Engineer: The target is small ribosomal subunit protein uS8 from Acidithiobacillus ferrooxidans.

Target sequence: MSVTDPIADMLTRIRNAQQVNKAKVRMPASKLKRAIARVLVEEGYIQEVKEDVANGHPVLDLTLKYYAGAGVIAEIRRVSRPGVRVYRGAEDLPRVRDGFGIAIISTSQGIMTDRAARSAGIGGEVLCVVS

Starting minibinder: SEKEELREKLKEESIKLVEKVEDLFKKGGKKFKKISKKDKERIEEGLKKIKENMKKIGYIEGLKELARFMIKLDVAKEDEEFKELLKEVEKAIQ

Folding the sequences together gives this model.
Amino acid sequence: MSVTDPIADMLTRIRNAQQVNKAKVRMPASKLKRAIARVLVEEGYIQEVKEDVANGHPVLDLTLKYYAGAGVIAEIRRVSRPGVRVYRGAEDLPRVRDGFGIAIISTSQGIMTDRAARSAGIGGEVLCVVS
Amino acid sequence: SEKEELREKLKEESIKLVEKVEDLFKKGGKKFKKISKKDKERIEEGLKKIKENMKKIGYIEGLKELARFMIKLDVAKEDEEFKELLKEVEKAIQ
């Protein structure tokens, strides 16, 4: 288990599962992944997230969302990476597809969407974009 | 030609469906009172952009974008008129 970028691993698992029309995708749990998944649920990109334990280790179980045979997520992409971090102030936060999508921002006050961070007047690390 | 006629019909149907969804949120003030005024404006702007973008990406792709947009609007999912419009969008994609 060599996971140099756990967030990229999470996004790849979601993307791959959706491509083959899986109902659920599982991954090792972490506080950061849990927070990202919660944003995805709140924004309507996935149906739900549940926590479980497998072999003594915490696991996230995400229920994916589909419409007319197609996954609801059109694009999900890592932005800030180890070695090439991307930080933006509140006024410089990206707008994804003119507001159709979201950017998930890690701020001093938690993980939130670009819209929420902008409203709070805070910036942070741009973790990923989803549309 | 028959193919040109079909494409024009698809264009008209696609634009009409976006406009029906726009009208639903305009008229649905009481029905959708959980949606703030700010969110309502955002939804209306999003639908406008879907309609404009259809010309660039194609009407089938635009309808798929409309469907994804509608599915993400969980606050409206229990509304019968919204459900019927979503079914119409599904049918038009096929």
């Amino acid at each position: 288990m060599s996971v140099t970028d756990p967030i990229a691993d999470m996004l790849t698992r979601i993307r791959n599962a959706q491509q083959v029309n899986k109902a659920k995708v599982r991954m090792p749990a972490s506080k950061l992944k849990r927070a990202i998944a919660r944003v995805l649920v709140e924004e309507g990109y996935i149906q739900e997230v549940k926590e479980d334990v497998a072999n003594g280790h915490p696991v996230l179980d995400l229920t994916l969302k589909y419409y007319a045979g197609a996954g609801v997520i059109a694009e999900i992409r890592r932005v800030s990476r180890p070695g090439v971090r991307v930080y933006r102030g509140a006024e410089d936060l990206p707008r994804v597809r003119d507001g159709f999508g979201i950017a998930i921002i890690s701020t001093s006050q938690g993980i939130m969407t670009d819209r929420a961070a902008r409203s709070a007047g805070i910036g942070g690390e741009v973790l990923c974009v989803v549309s | 030609s028959e193919k040109e006629e079909l494409r024009e019909k698809l264009k008209e149907e696609s634009i009409k469906l976006v406009e029906k969804v726009e009208d639903l949120f305009k008229k649905g003030g009481k029905k959708f009172k959980k949606i703030s005024k700010k969110d309502k404006e955002r939804i209306e702007e999003g639908l406008k952009k879907i309609k404009e973008n259809m010309k660039k990406i194609g009407y089938i792709e635009g309808l798929k974008e409309l469907a994804r947009f509608m599915i993400k609007l969980d606050v409206a999912k229990e509304d019968e008129e919204f459900k019927e419009l979503l079914k119409e969008v599904e049918k038009a994609i096929q």

Analyst: The structures and binding effects here are model predictions, and experiments might show something different.

Engineer: The first trial makes N53R in the binder's helix 2 and K72R in helix 3. What happens?

Analyst: The starting design has no reliable placement, so the old contacts are unknown. Predicted affinity increases, and this becomes the template, the best design so far, on which trials build until another replaces it. Binder Arg53 forms a salt bridge with target Asp98, though near the like charge of Arg97. Binder Arg72 pairs with target Glu43, rests against Gly44 and Tyr45, and hydrogen-bonds to Tyr45 and the backbones of Glu43 and Phe100. Arginine's broad, donor-rich tip probably suits these sites, but neither change is isolated.

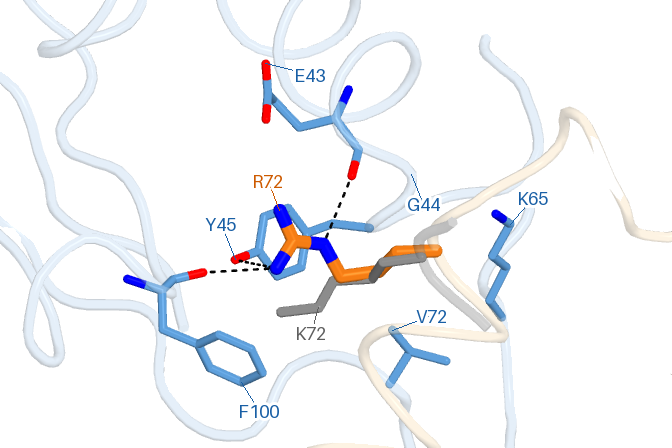
K72R, old side chain gray and new orange, with target residues including Glu43, Tyr45 and Phe100 in blue. Only one of the repeated predictions is pictured each time, with dashes for its possible hydrogen bonds; some don't hold up in repeat predictions, and the text doesn't count them.

Engineer: What about R68Y with R72I, both in helix 3?

Analyst: Binder Arg68 grazes the target around Val72 and Ala74, while binder Arg72 holds its polar network. The pair is predicted to weaken binding. No dependable pose emerges, perhaps because isoleucine's side chain cannot hydrogen-bond.

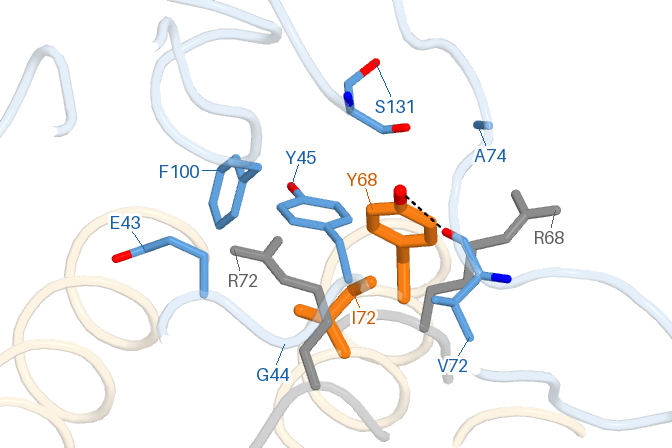
R72I and R68Y beside target Glu43, Tyr45, Val72 and Ala74.

Engineer: And K34Y, E65N and Q94R?

Analyst: The binder's loop residues Lys34 and Gln94 make no lasting contact, while its Glu65, in helix 3, pairs with target Arg97 and touches Phe100. Predicted affinity is lower, and the placement becomes uncertain. Losing the charge pair may contribute.

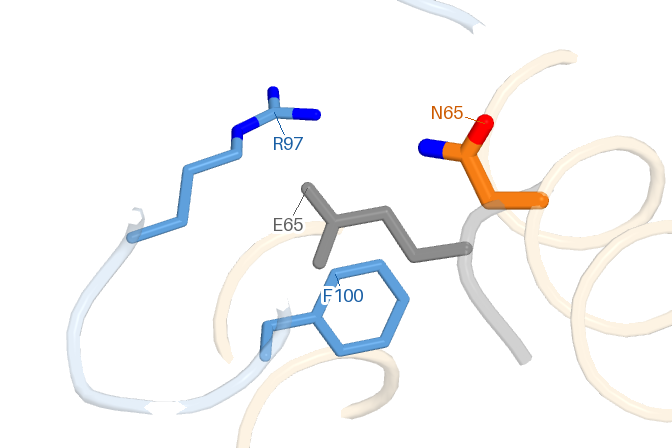
E65N near target Arg97 and Phe100.

Engineer: How do R42Q, R72L and L86R fare?

Analyst: Binder Arg42, in helix 2, shares target Glu43 with binder Arg72 and lies against target Arg115. Binder Leu86, in helix 4, brushes target Tyr67. These changes are expected to hurt. The binder has no clear position, plausibly because both salt bridges to Glu43 are removed.

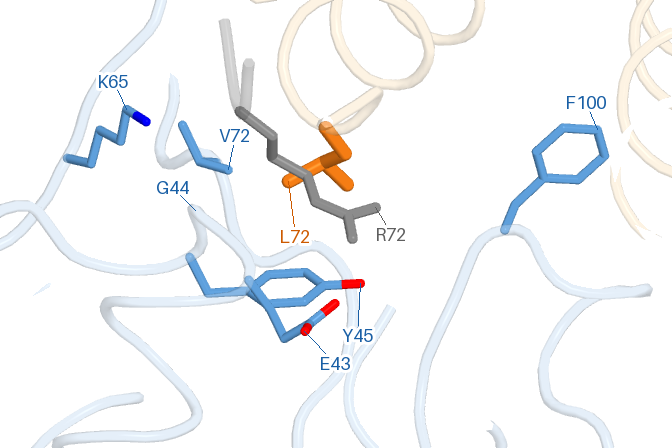
R72L with target Glu43, Gly44, Tyr45 and Phe100.

Engineer: What comes of R53N, K56E and R72V?

Analyst: Binder Arg53 pairs with target Asp98, which binder Lys56 skims, and binder Arg72 engages target Glu43. Predicted affinity decreases, with no trustworthy pose. Both recently added arginines are gone, and the new glutamate might repel Asp98.

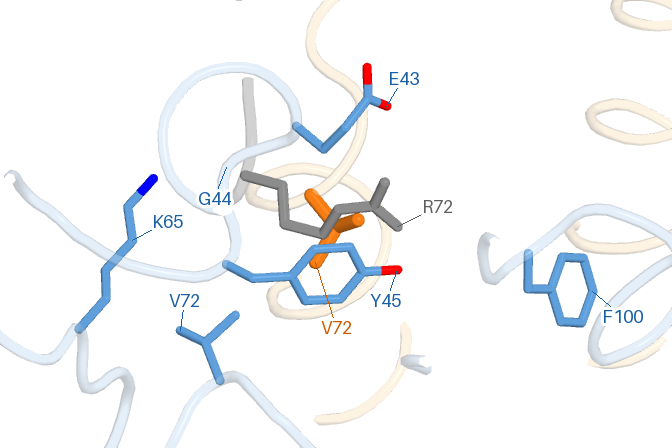
R72V beside target Glu43, Tyr45 and Phe100.

Engineer: Suppose R72V comes with R42K and E65N instead?

Analyst: The binder's two arginines pair with target Glu43, and its Glu65 with target Arg97. The combination is predicted to be damaging. New contacts cannot be assigned, but keeping a positive charge at binder position 42 appears insufficient to offset the losses.

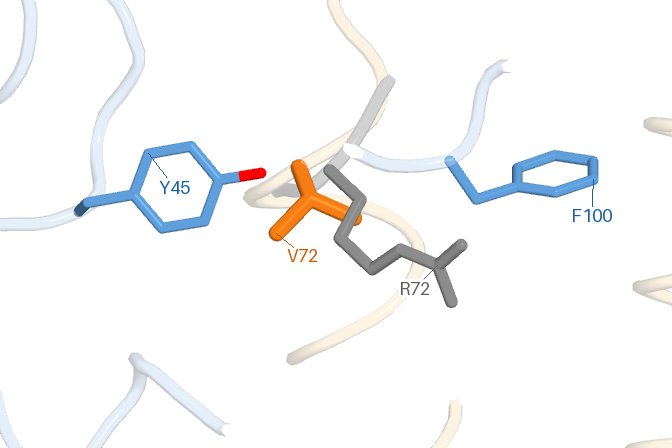
R72V near target Tyr45 and Phe100, with the old binder overlaid on the new pose.

Engineer: What does K49I do alone, in helix 2?

Analyst: Binder Lys49 lies against target Asp98. Predicted affinity is much higher, and this becomes the template. Ile49 settles onto target Gly99 and Phe100. Binder Glu45 gains a salt bridge to target Arg115, and binder Arg53 a hydrogen bond to the backbone of target Arg97. A branched hydrocarbon probably covers the glycine and aromatic ring better than a flexible, charged lysine.

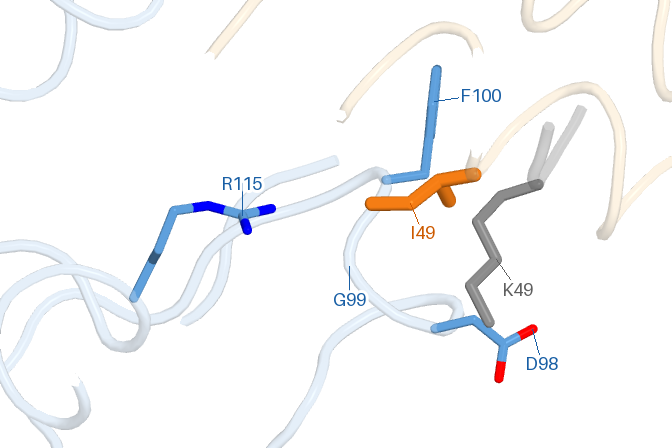
K49I with target Asp98, Gly99, Phe100 and Arg115.

Engineer: How about R53N, E65A and I71P?

Analyst: Binder Arg53 engages target Arg97 and Asp98, and binder Glu65 now touches only target Phe100. Binder Ile71, in helix 3, rests on target Tyr67 and makes a backbone hydrogen bond with target Lys65. The trial is predicted to weaken binding. The alanine and proline retain their packing, but the asparagine hardly reaches the target and the Lys65 bond disappears. Lost polar contacts and proline's backbone constraints could both matter.

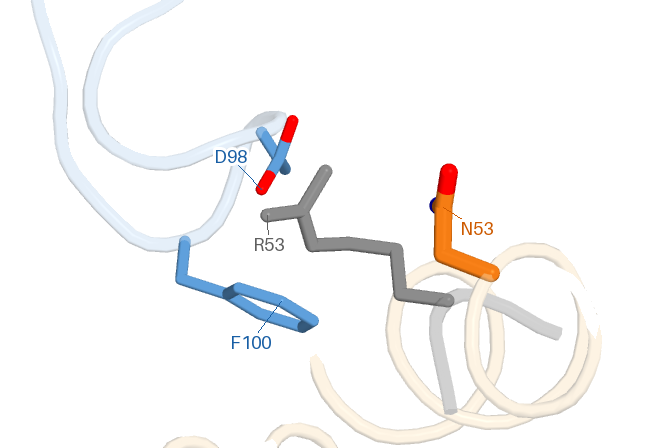
R53N near target Asp98 and Phe100, with the old binder overlaid on the new pose.

Engineer: And E65F with R72V?

Analyst: Binder Glu65 touches target Phe100, and binder Arg72 links target Glu43, Tyr45 and Phe100. Predicted affinity decreases sharply, leaving no credible pose. Extra hydrophobic surface apparently cannot replace the arginine's network.

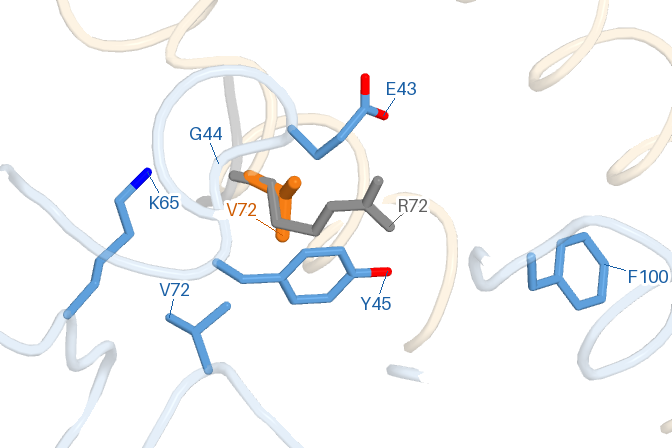
R72V among target Glu43, Gly44, Tyr45 and Phe100.

Engineer: What about E2K, in helix 1?

Analyst: Binder Glu2 has no persistent target contact. The change is predicted to be tolerated, with affinity about level, and the template stays. Lys2 makes no lasting contact either, which probably explains the indifference despite some reshuffling elsewhere.

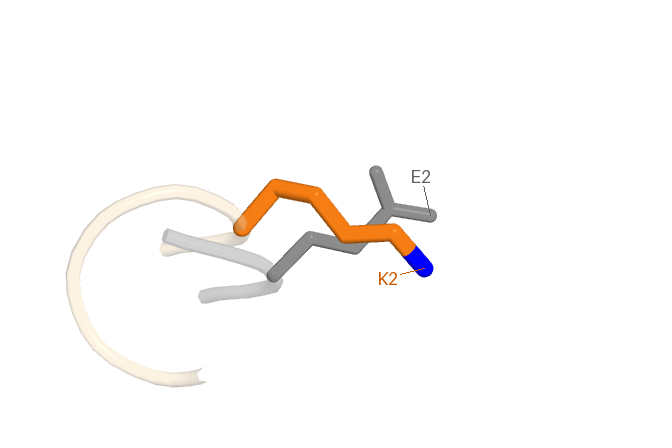
E2K, with no target residue close enough to draw.

Engineer: What happens with I49R and L86W?

Analyst: Binder Ile49 covers target Gly99 and Phe100, and binder Leu86 meets target Tyr67. Predicted affinity is lower. The tryptophan still meets Tyr67, but the arginine finds no stable partner, and binder Glu45 loses its bridge to target Arg115. This fits a nonpolar preference at position 49, although the tryptophan may contribute.

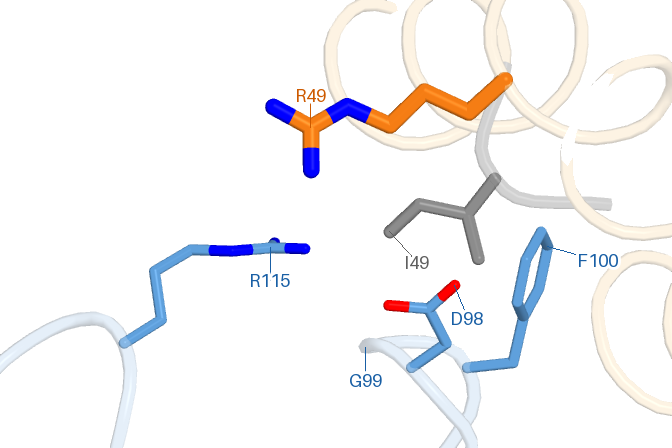
I49R beside target Asp98, Gly99, Phe100 and Arg115.

Engineer: And R53N paired with I71L?

Analyst: Binder Arg53 holds target Arg97 and Asp98, while binder Ile71 contacts target Lys65 and Tyr67. This is expected to hurt considerably. Both replacements keep those partners, though the Asp98 salt bridge goes and binder Arg68 loses hydrogen bonds to the target backbone. The contacts do not readily explain so large a drop.

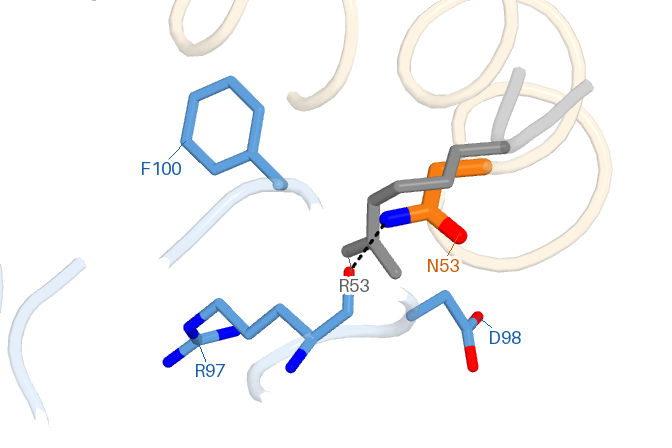
R53N with target Arg97, Asp98 and Phe100.

Engineer: How do R53Y, K56I and E65M fare?

Analyst: Binder Arg53 and Lys56 both form salt bridges with target Asp98, and binder Glu65 leans on target Phe100. The set is predicted to be advantageous, and all three changes enter the template. Tyr53 lies along target Arg97 and Asp98 and hydrogen-bonds to the latter. The methionine keeps the Phe100 contact, while the isoleucine has no regular partner. Tyrosine may avoid repelling Arg97, and methionine may suit an aromatic neighbour better than glutamate, but their contributions cannot be separated.

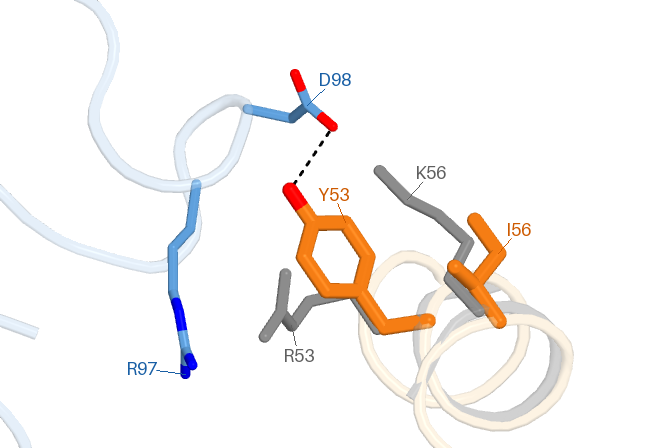
R53Y and K56I near target Arg97 and Asp98, with the old binder overlaid on the new pose.

Engineer: What does G46M do, in helix 2?

Analyst: Binder Gly46 only just reaches target Phe100. Predicted affinity is essentially unchanged, so the template keeps glycine. Met46 does contact target Gly99 and Phe100, suggesting that more packing on this already covered patch adds little.

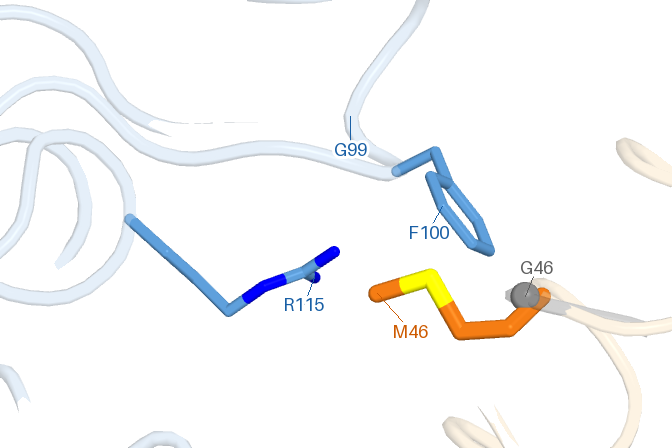
G46M beside target Gly99, Phe100 and Arg115.

Engineer: And R72Y alone?

Analyst: Binder Arg72 still ties together target Glu43, Gly44, Tyr45 and Phe100. Replacing it is predicted to weaken binding greatly, and the placement becomes unreliable. This single change isolates the arginine's importance. Tyrosine presumably cannot reproduce its charge and spread of hydrogen bonds.

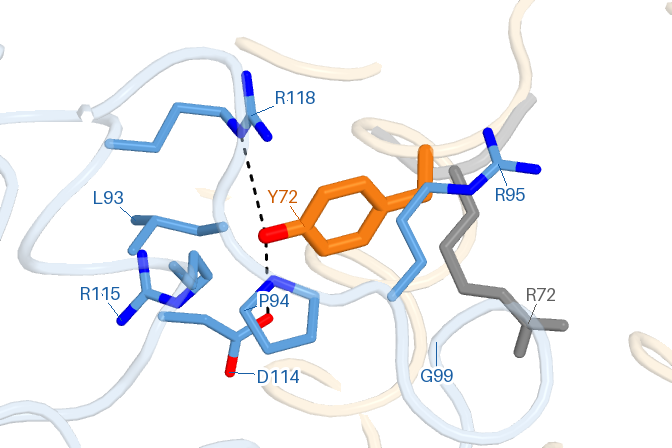
R72Y with target Arg95, Gly99 and Arg115, the old binder overlaid on the new pose.

Engineer: What about M65W?

Analyst: Binder Met65 sits against target Phe100. Predicted affinity is far lower. Trp65 touches both target Arg97 and Phe100, but binder Tyr53 loses its packing against target Arg97 and Asp98. The rigid, bulky ring may disturb the fit along that loop.

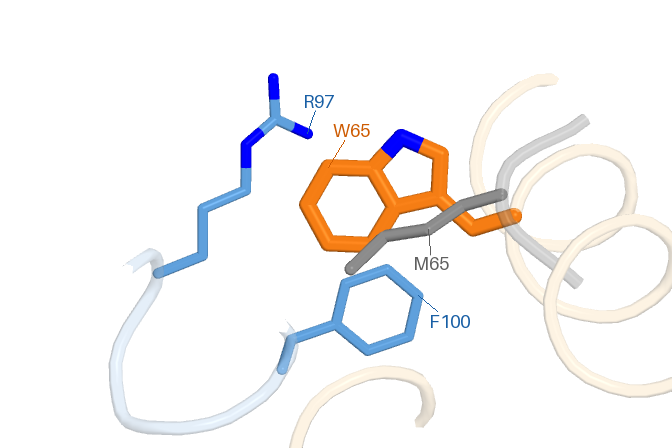
M65W beside target Arg97 and Phe100.

Engineer: What follows from M65E with D74W?

Analyst: Binder Met65 contacts target Phe100, and the binder's loop residue Asp74 pairs with target Lys65. The changes are predicted to be very damaging. The pose shifts: the glutamate bridges to target Arg97 and still touches Phe100, but the tryptophan merely skims target Gln47 and Lys65. Binder Tyr53 also loses its hydrogen bond to target Asp98. Earlier templates carried that glutamate, so the lost Lys65 bridge is a plausible but unproven cause.

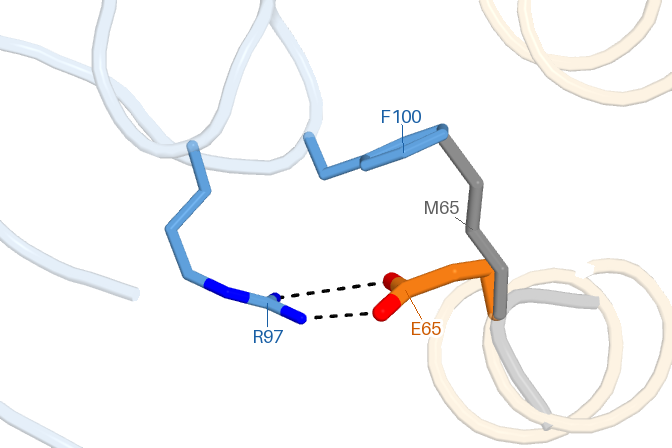
M65E near target Arg97 and Phe100, with the old binder overlaid on the new pose.

Engineer: How does R68Y fare with R72D?

Analyst: Binder Arg68 now lies across target Tyr67, Val72 and Ala74, and binder Arg72 pairs with target Glu43. Predicted affinity decreases steeply, with no convincing pose. Aspartate is probably too short for the arginine's network and could repel Glu43, though the tyrosine may add to the cost.

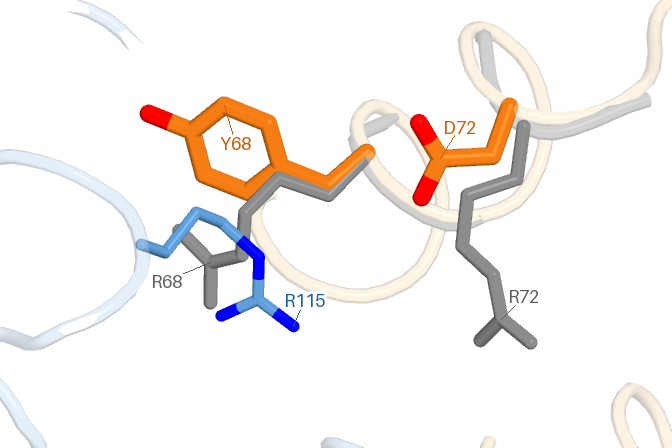
R72D and R68Y with target Arg115, the old binder overlaid on the new pose.

Engineer: And K64M, M65G and I71P, all in helix 3?

Analyst: Binder Lys64 brushes target Tyr67, binder Met65 meets target Phe100, and binder Ile71 contacts target Lys65 and Val72. The trial is expected to hurt badly. No clear binding arrangement remains. Glycine and proline both tend to destabilize helices, so they may unsettle the one presenting binder Arg72.

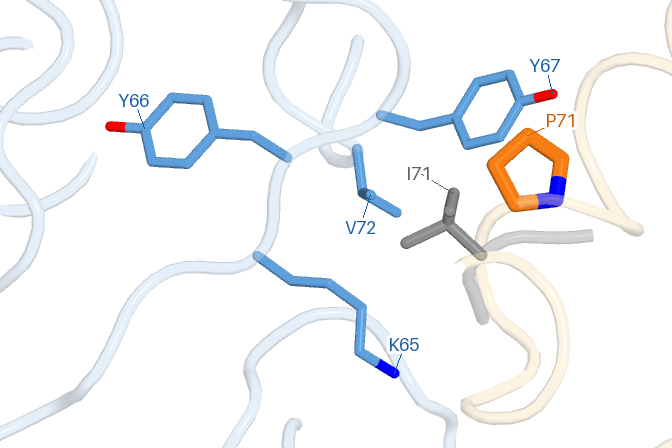
I71P beside target Lys65, Tyr66, Tyr67 and Val72.

Engineer: Which design comes out best overall?

Analyst: The template from the thirteenth trial, carrying K49I, N53Y, K56I, E65M and K72R relative to the start. Its predicted affinity is much higher than the starting design's, and its interface is confidently modelled.

Final sequence: SEKEELREKLKEESIKLVEKVEDLFKKGGKKFKKISKKDKERIEEGLKIIKEYMKIIGYIEGLKMLARFMIRLDVAKEDEEFKELLKEVEKAIQ

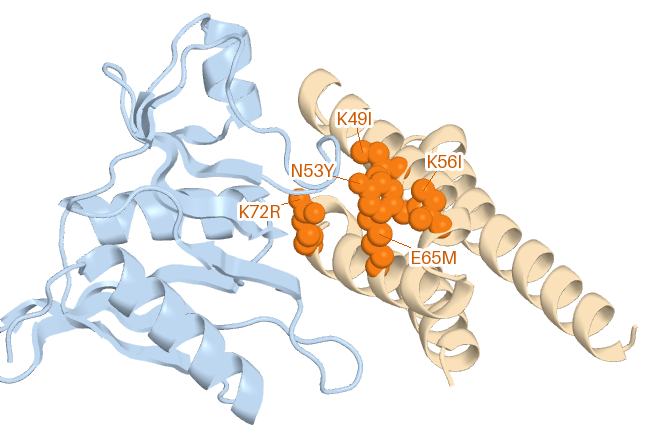
The whole final complex, target pale blue and binder pale orange, with side chains that differ from the start as orange spheres.

Engineer: What does this target want from a binder?

Analyst: The predictions most clearly favor arginine at binder position 72, joining target Glu43, Tyr45 and the Phe100 backbone, and a nonpolar residue such as isoleucine at binder position 49. Target Phe100 is surrounded by the binder's hydrophobic Ile49, Ile50, Met65 and Phe69. At binder position 53, they favor tyrosine or arginine reaching target Asp98, although that evidence comes from combined changes.

Around this centre, binder Arg42, Glu45 and Asp74 complement the charges of target Glu43, Arg115 and Lys65, respectively. Binder Ala67, Arg68 and Ile71 cover the target loop containing Tyr67 and Val72.

The predictions argue against replacing binder Arg72 or putting tryptophan at binder position 65. Less directly, they disfavor positive charge at 49, asparagine at 53, losing the acid at 74, and proline or glycine in helix 3. They favor keeping the polar network intact beside a fitted hydrophobic patch, where additional bulk brings no predicted gain.